How can a binder grip a surface where flexible methionines and aromatic rings, many on loops, lie beside charged lysines? It has to cover the greasy side chains while leaving the polar ones water or a partner. That is the problem posed by this site on an ester cyclase from Pinibacter, approached here with a 92-residue minibinder.

Target sequence: MKHSFGALMLFTCLYAVTACNNNPQKPQVTDPTMPVVEHVDSAAIKTERNKATALASIDAFNSHNVDGVLKDAVTDLVDYGDGSGMVFKGRDSIKAMIAQYLKAFSDTKGENISVIAEGNKVAVFGTWSGKFTGEFMGMKPNGKSYKYDDVDIFTFNDAGQITSHRSTQNGKLMWMQLGVNMK

Starting binder: GVYLLKVKVESDKGNDYKLHIRVYKAPDGDVSILEPMHWDKDGDLLELQVVDVKNEKDAVKMKADLSDGSTLRVTIDKKDLKVKVKLKEPDN

In silico complex, binder last:
């Protein structure tokens, strides 16, 4: 199982953030000796919050707003890249990596965004594209483009902060599409 | 700050390789490896698996396996970012 340097990739979309302006009002129950306890599935509320946070991170990436991408991440964030074994630690170092990527692929965008979530995980599906127009890791840009489907998987703590990220597309695919000879 | 460390590497068999390492040096002096990239003697990019990273007081150390079967050991001094590299090619 070999590891590749993957693009750390994120994405266009639709923010359908449902701002739940919780109008608390529901008709008052009139039994004064028993408090009304509205059963609220707190796991579902946390899951919807986590989806909104993941999509906000994606929007920041698509706006090339580097500070916004990890705004809601823990300081000790871990990024597993494409899952092939590379591990990046630290929110500030990962933000710096994102900044370098966006300089080299300044038109990076994600399209056709959809999202699912369960428990403390959110998976964001998208089609990602970009053009190699700036120097990256000492490689001269060649103006070639990549385009492929990927899934970005975020994990969350109970406070709603991102604790980890990975993507699923093999990072070698991007380099092959960009014409980089890779063994 | 972000730094790109460019290293010419001579293997245990005398072949010349190229290693580029992007690092982040935090204000407190800690150093994180962001991305290593390694090219073989023919100029092809090799897939690289990081096997271990040790973050010591004065250095960060990385061990990696490469897709051609070679192994890479890197030590980066945290103060001056000097890089020491050992590259062992597989037996033929």
């Amino acid at each position: 199982m070999k590891h590749s340097f993957g693009a750390l990739m994120l994405f266009t979309c639709l923010y359908a953030v449902t701002a739940c302006n919780n109008n608390p009002q529901k008709p008052q129950v009139t039994d004064p000796t028993m408090p009304v306890v509205e059963h609220v599935d707190s796991a579902a509320i946390k899951t919807e919050r986590n989806k909104a946070t993941a999509l906000a991170s994606i929007d920041a990436f698509n706006s090339h707003n580097v500070d916004g991408v990890l705004k809601d991440a823990v300081t000790d964030l871990v990024d597993y890249g494409d899952g092939s074994g590379m591990v990046f630690k630290g929110r500030d170092s990962i933000k710096a990596m994102i900044a370098q990527y966006l300089k080299a692929f300044s038109d990076t965008k994600g399209e056709n965004i959809s999202v699912i979530a369960e428990g403390n995980k959110v998976a964001v599906f998208g089609t990602w594209s970009g053009k190699f127009t700036g120097e990256f890791m000492g490689m001269k840009p060649n103006g070639k483009s990549y385009k492929y489907d990927d899934v970005d998987i975020f994990t969350f703590n109970d406070a709603g902060q991102i604790t980890s990220h990975r993507s699923t597309q093999n990072g070698k695919l991007m380099w092959m599409q960009l014409g980089v000879n890779m063994k | 700050g972000v730094y790109l460390l460019k290293v010419k590497v001579e293997s245990d068999k005398g072949n010349d390789y190229k290693l580029h390492i992007r690092v982040y040096k935090a204000p407190d002096g800690d150093v994180s490896i962001l991305e290593p990239m390694h090219w073989d003697k023919d100029g092809d990019l090799l897939e690289l698996q990081v096997v271990d990273v040790k973050n010591e007081k004065d250095a960060v150390k990385m061990k990696a396996d490469l897709s051609d079967g070679s192994t890479l050991r890197v030590t980066i001094d945290k103060k001056d970012l000097k890089v020491k590299v050992k590259l062992k090619e597989p037996d033929n």

All structures and binding changes here are computed predictions rather than measurements. Each variant is made from the working design, the best binder so far, and compared with it. Substitutions are always in the binder, and target residues are labelled as such.

## Variant 1: P27K

Q: P27 sits in a loop with no steady target contact. Does P27K leave predicted binding intact?

A: Yes, and it improves it, so P27K is carried forward. K27 makes no steady contact either, leaving the gain unexplained by the interface.

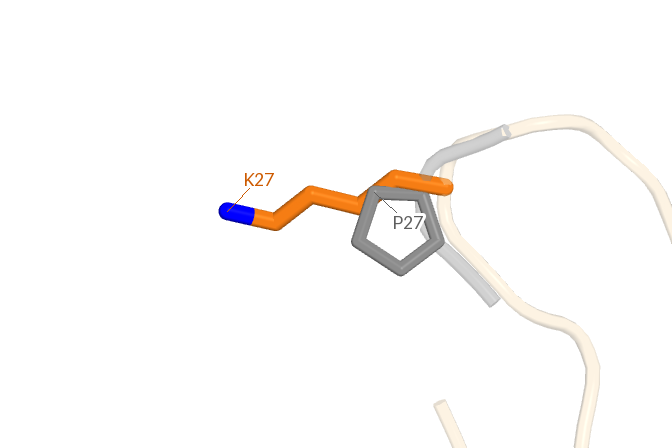
P27K, with the old side chain gray and the new one orange; target residues, blue in close-ups, are too distant to appear here. Dashes in these pictures mark polar contacts in a single prediction; the text follows the consensus of the predictions, so the two can differ.

## Variant 2: L4F

Q: L4, on strand 1, rests against target M137. Does L4F make this a weaker binder?

A: Yes, much weaker in the prediction, and L4 stays. The model finds no reliable way to dock the variant. A rigid ring may be harder than leucine to fit beside the methionine.

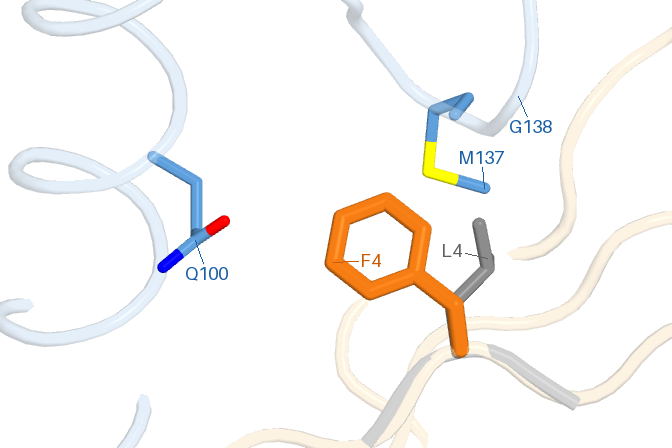
L4F overlaid on the earlier pose, near target Q100, M137 and G138.

## Variant 3: D65F

Q: D65, on strand 6, has no lasting contact with the target. Which direction does predicted binding move with D65F?

A: Sharply downward, so D65 is kept. The binder's placement becomes uncertain, which no lost direct contact at this position can explain.

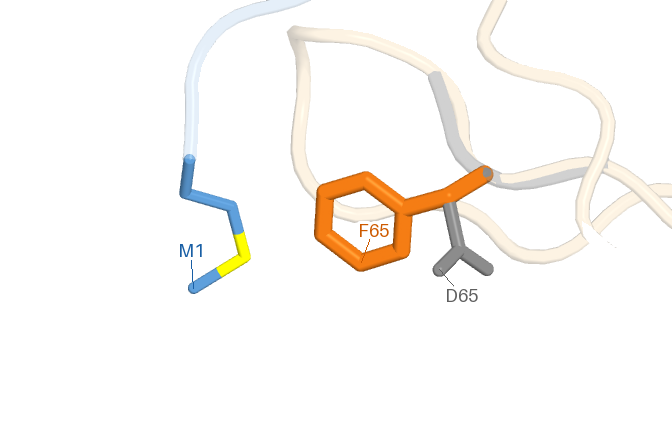
D65F overlaid on the earlier pose, with target M1.

## Variant 4: E35L

Q: E35, on strand 3, lies against target M137. Is the modelled effect of E35L on affinity enhancing, neutral or detrimental?

A: Neutral, and the working design keeps E35. L35 touches target F5 and F136 as well as M137, while binder L48 gains a backbone hydrogen bond to target H3. Leucine seems suited to these nonpolar neighbours, yet the added contacts bring no clear benefit.

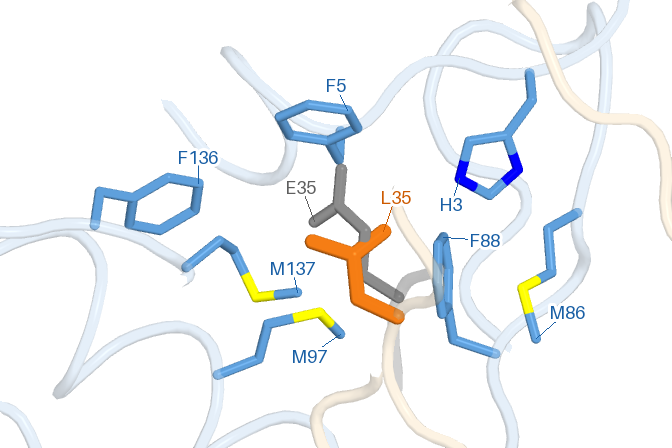
E35L among target F5, M86, F88, M97, F136 and M137.

## Variant 5: L4Y

Q: L4Y puts a phenol ring where leucine meets target M137. If this were the only difference from the working design, would binding remain the same?

A: No, it is predicted to decrease greatly, and L4 stays. No dependable complex emerges. The resemblance to L4F suggests that ring bulk is the difficulty in this design.

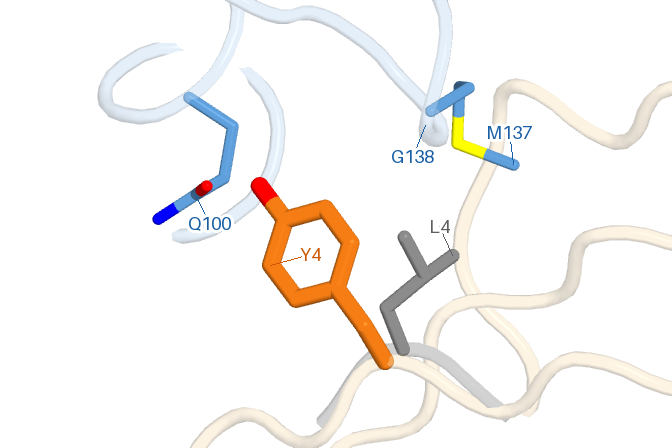
L4Y overlaid on the earlier pose, beside target Q100, M137 and G138.

## Variant 6: L46K

Q: L46, on strand 4, leans on target K183. Is the L46K variant expected to keep, gain or lose binding?

A: It is likely to lose a great deal, so L46 remains. The model cannot settle on a bound arrangement. Placing a positive charge beside the target's lysine may replace useful packing with repulsion.

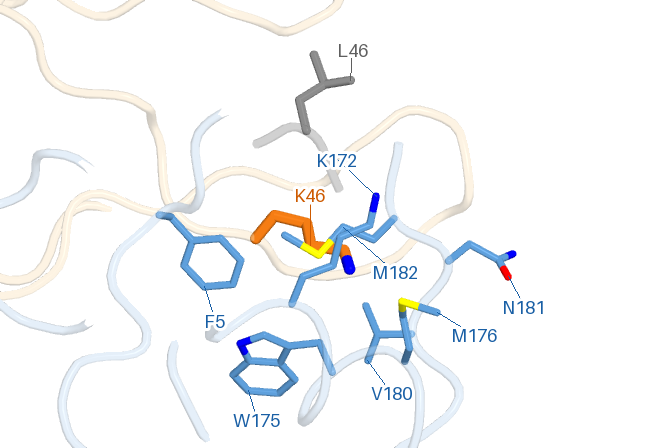
L46K overlaid on the earlier pose, near target F5, K172, W175 and M182.

## Variant 7: E35L/K79D

Q: E35 touches target M137, while loop residue K79 has no steady target partner. Does E35L/K79D leave predicted binding intact?

A: No, it impairs binding severely, and neither substitution is kept. The variant has no convincing docked position. Since E35L alone is neutral, suspicion falls on the charge reversal at position 79 or on the combination, though the contacts offer no mechanism.

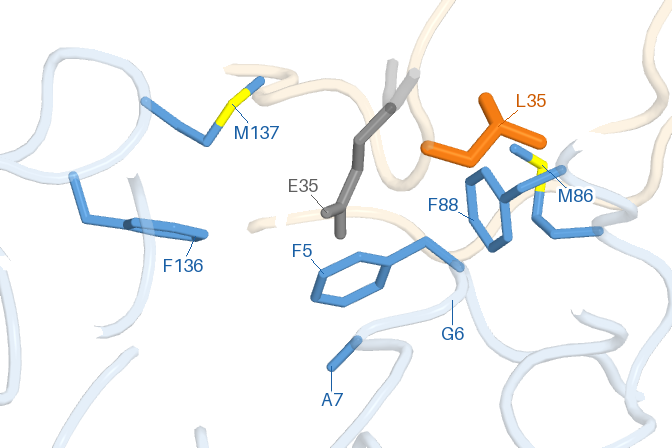
E35L from the paired variant, overlaid on the earlier pose near target F5, M86, F88, F136 and M137.

## Variant 8: E47Y

Q: Loop residue E47 forms a salt bridge with target K172, touches target M182 and shares a backbone hydrogen bond with target K183. Does E47Y make this a weaker binder?

A: No, predicted binding is essentially unchanged, and E47 stays. Y47 keeps the packing and the backbone bond. It loses the salt bridge but touches and hydrogen-bonds to target S84, which may compensate.

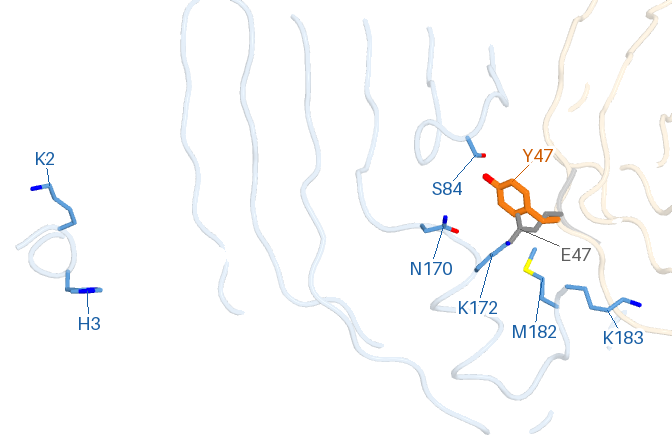
E47Y with target S84, K172, M182 and K183.

## Variant 9: R22M

Q: R22, on strand 2, hydrogen-bonds to target Q100 and lies against both it and target M137. Which direction does predicted binding move with R22M?

A: Upward, and R22M joins the working design. M22 gives up the hydrogen bond but retains both packing partners, and binder E35 now reaches target M97. Methionine plausibly covers this greasy patch without the cost of partly burying a charge.

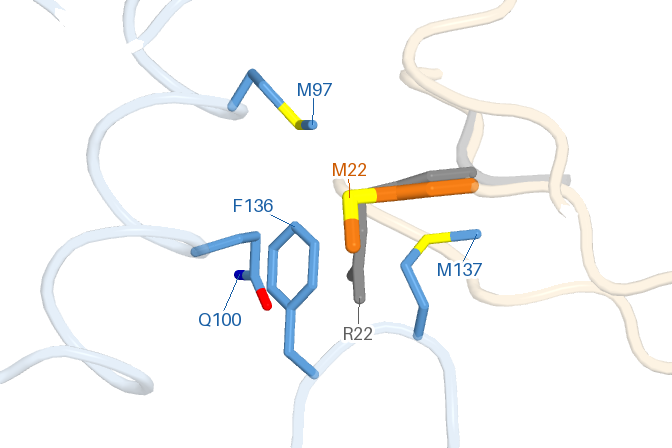
R22M beside target M97, Q100, F136 and M137.

## Variant 10: L45H

Q: L45, on strand 4, nestles against target V180 and M182, while its backbone hydrogen-bonds to that of target N181 and K183. Is the modelled effect of L45H enhancing, neutral or detrimental?

A: Strongly detrimental, so L45 is retained. The bound geometry becomes unreliable. A polar imidazole probably suits these nonpolar neighbours poorly, and could disturb the backbone pairing too.

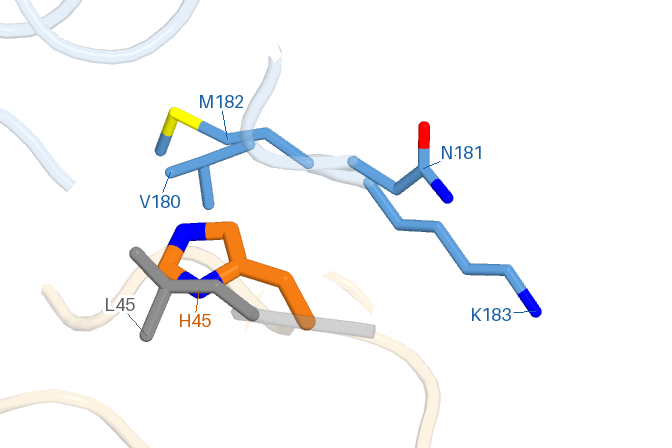
L45H overlaid on the earlier pose, alongside target V180, N181, M182 and K183.

## Variant 11: L4Y/D44N

Q: L4 contacts target M137, while D44, on strand 4, touches target N181 and forms a salt bridge with target K183. If L4Y/D44N were the only difference, would binding remain the same?

A: No, it is predicted to decrease, and the pair is dropped. Y4 rests on target M137 and hydrogen-bonds to its backbone, so a ring can fit in this setting. N44 touches only target K183, without the salt bridge, and binder E35 loses target M97. The missing charge pair may matter, but the two substitutions' effects cannot be separated.

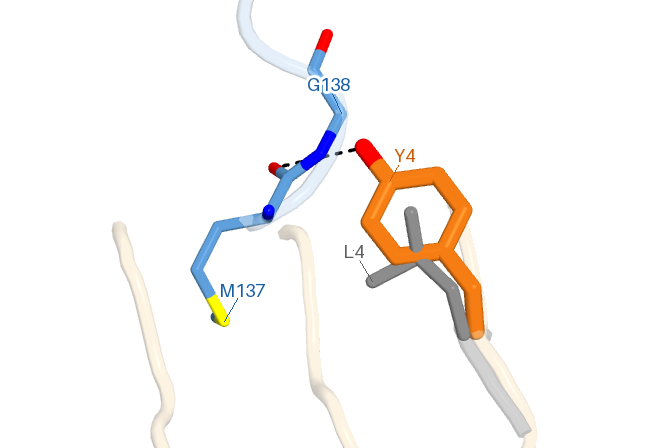
L4Y from the paired variant, with target M137 and G138.

## Variant 12: W39M/L48T

Q: W39, on strand 3, covers target M139, and L48, on strand 5, only grazes target H3 and S4. Is W39M/L48T expected to keep, gain or lose binding?

A: It is likely to lose heavily, and both original residues stay. Neither new side chain holds a steady target contact. Binder D44 gains a hydrogen bond to target N181, but binder M37 loses target W175, and binder E47 loses its backbone bond to target K183. The smaller side chains may loosen the wider interface, though neither can be blamed alone.

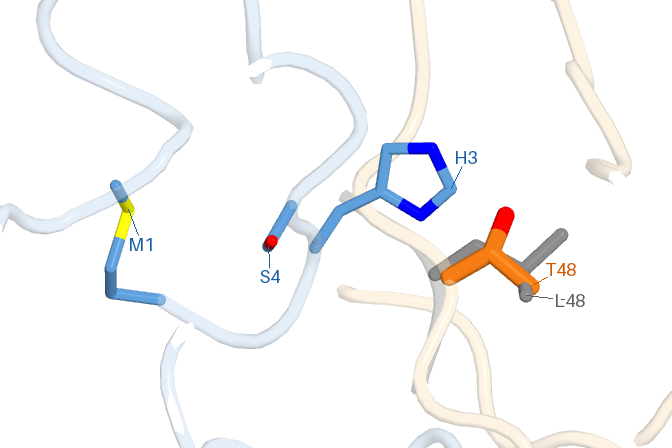
L48T from the paired variant, with target M1, H3 and S4.

## Variant 13: D40Y

Q: D40, on strand 3, forms a salt bridge with target K183. Does D40Y leave predicted binding intact?

A: No, it impairs binding greatly, so D40 remains. The model cannot place the binder with any certainty. Tyrosine removes the lysine's countercharge and adds bulk, and either could be responsible.

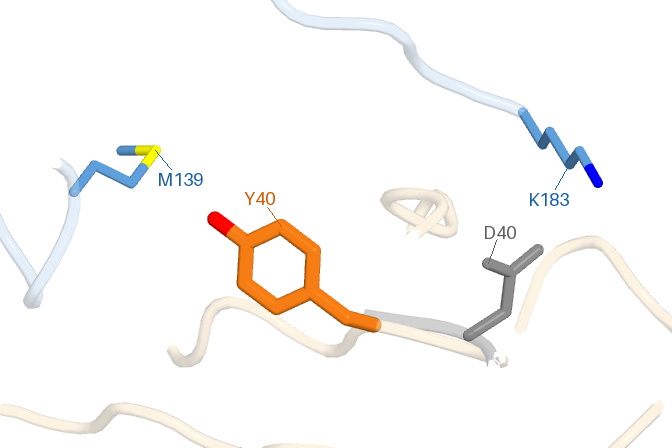
D40Y overlaid on the earlier pose, near target M139 and K183.

## Variant 14: M22R/Q49K

Q: M22 contacts target Q100 and M137, while Q49, on strand 5, brushes target M1, H3 and S84. Does M22R/Q49K make this a weaker binder?

A: Yes, far weaker by prediction, and the pair is discarded. No trustworthy complex is found. M22R undoes an earlier gain, but previous designs dock with arginine there, so Q49K or the combined positive charge probably contributes.

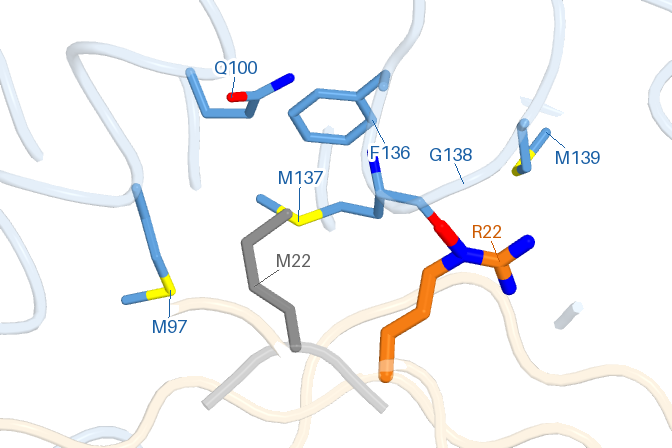
M22R from the paired variant, among target M97, Q100, F136 and M137.

## Variant 15: L48E

Q: L48 makes only glancing contact with target H3 and S4. Which direction does predicted binding move with L48E?

A: Steeply downward, and L48 is kept. E48 just skims target K2, and neighbouring binder E47 loses its backbone bond to target K183. That bond also disappears with W39M/L48T, suggesting that leucine helps position this stretch of the binder.

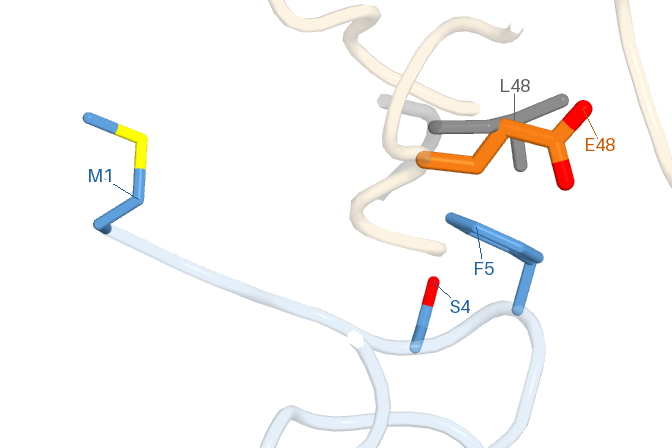
L48E with target M1, S4 and F5.

## Variant 16: L4I

Q: L4I moves the branch point of the side chain facing target M137. Is its modelled effect on affinity enhancing, neutral or detrimental?

A: Neutral, so L4 stays. I4 still meets target M137, but the binder shifts: its M22 gains target F136 while its E35 loses target M97. This position appears to accept a similarly sized aliphatic group more readily than a ring.

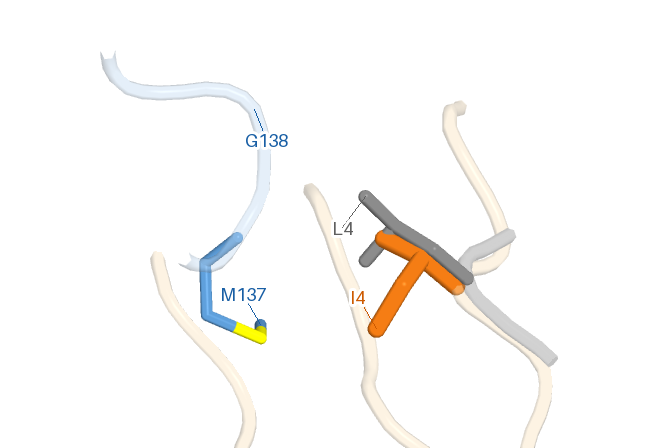
L4I beside target M137 and G138.

## Variant 17: Y3H/E35L

Q: Binder Y3, on strand 1, has no steady target contact, and E35 touches target M97 and M137. If Y3H/E35L were the only difference, would binding remain the same?

A: No, it is predicted to increase, and both substitutions are adopted. The new histidine also lacks a steady contact. L35 lies against target F5, F136 and M137, and binder E47 picks up contact with target M182. Better nonpolar packing may help, but E35L alone is neutral in the earlier R22 design and Y3H is never tested alone, so neither earns sole credit.

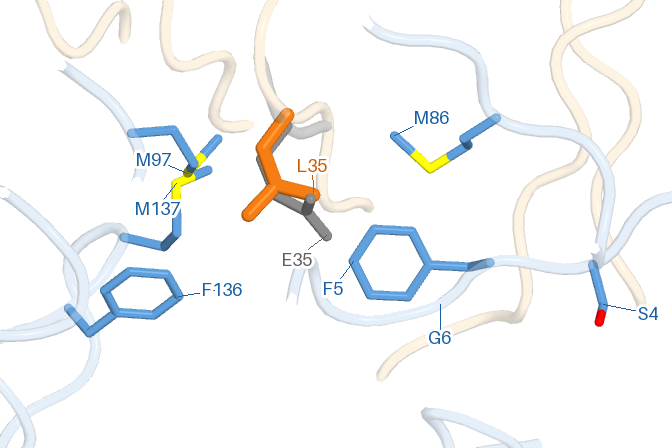
E35L from the paired variant, among target F5, M86, M97, F136 and M137.

## What the predictions favor

The best design overall carries Y3H/R22M/P27K/E35L. Its predicted binding is far better than that of the starting binder, and its interface is modelled with confidence.

Final binder: GVHLLKVKVESDKGNDYKLHIMVYKAKDGDVSILLPMHWDKDGDLLELQVVDVKNEKDAVKMKADLSDGSTLRVTIDKKDLKVKVKLKEPDN

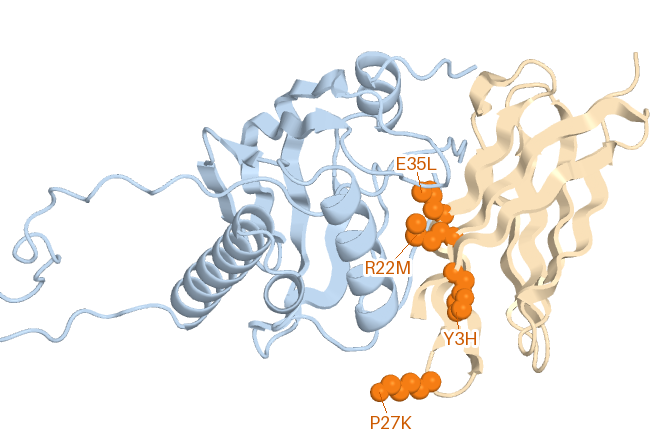
The final complex, with the target pale blue, the binder pale orange and side chains that differ from the start as orange spheres.

The predictions favor nonpolar coverage around target M137: leucine or isoleucine at binder position 4, methionine at 22 and, in the final combination, leucine at 35. Binder H20 hydrogen-bonds to that target residue's backbone, while binder M37 and W39 cover target M139. Binder V2, Y24 and L34 meet the helical stretch from target D92 to Q100. None of these six supporting residues is tested alone.

At the target's C-terminal end, the predictions favor leucines at binder positions 45 and 46, backbone pairing through 45 and 47, and acidic side chains facing target K183 at 40 and, less certainly, 44. Position 47 accepts glutamate or tyrosine, both of which preserve the backbone bond.

They argue against rings at position 4, polar or charged replacements for leucines 45, 46 and 48, and loss of the acids near target K183. Positions without steady contacts also deserve care, since the predictions favor lysine at 27 and strongly disfavor phenylalanine at 65.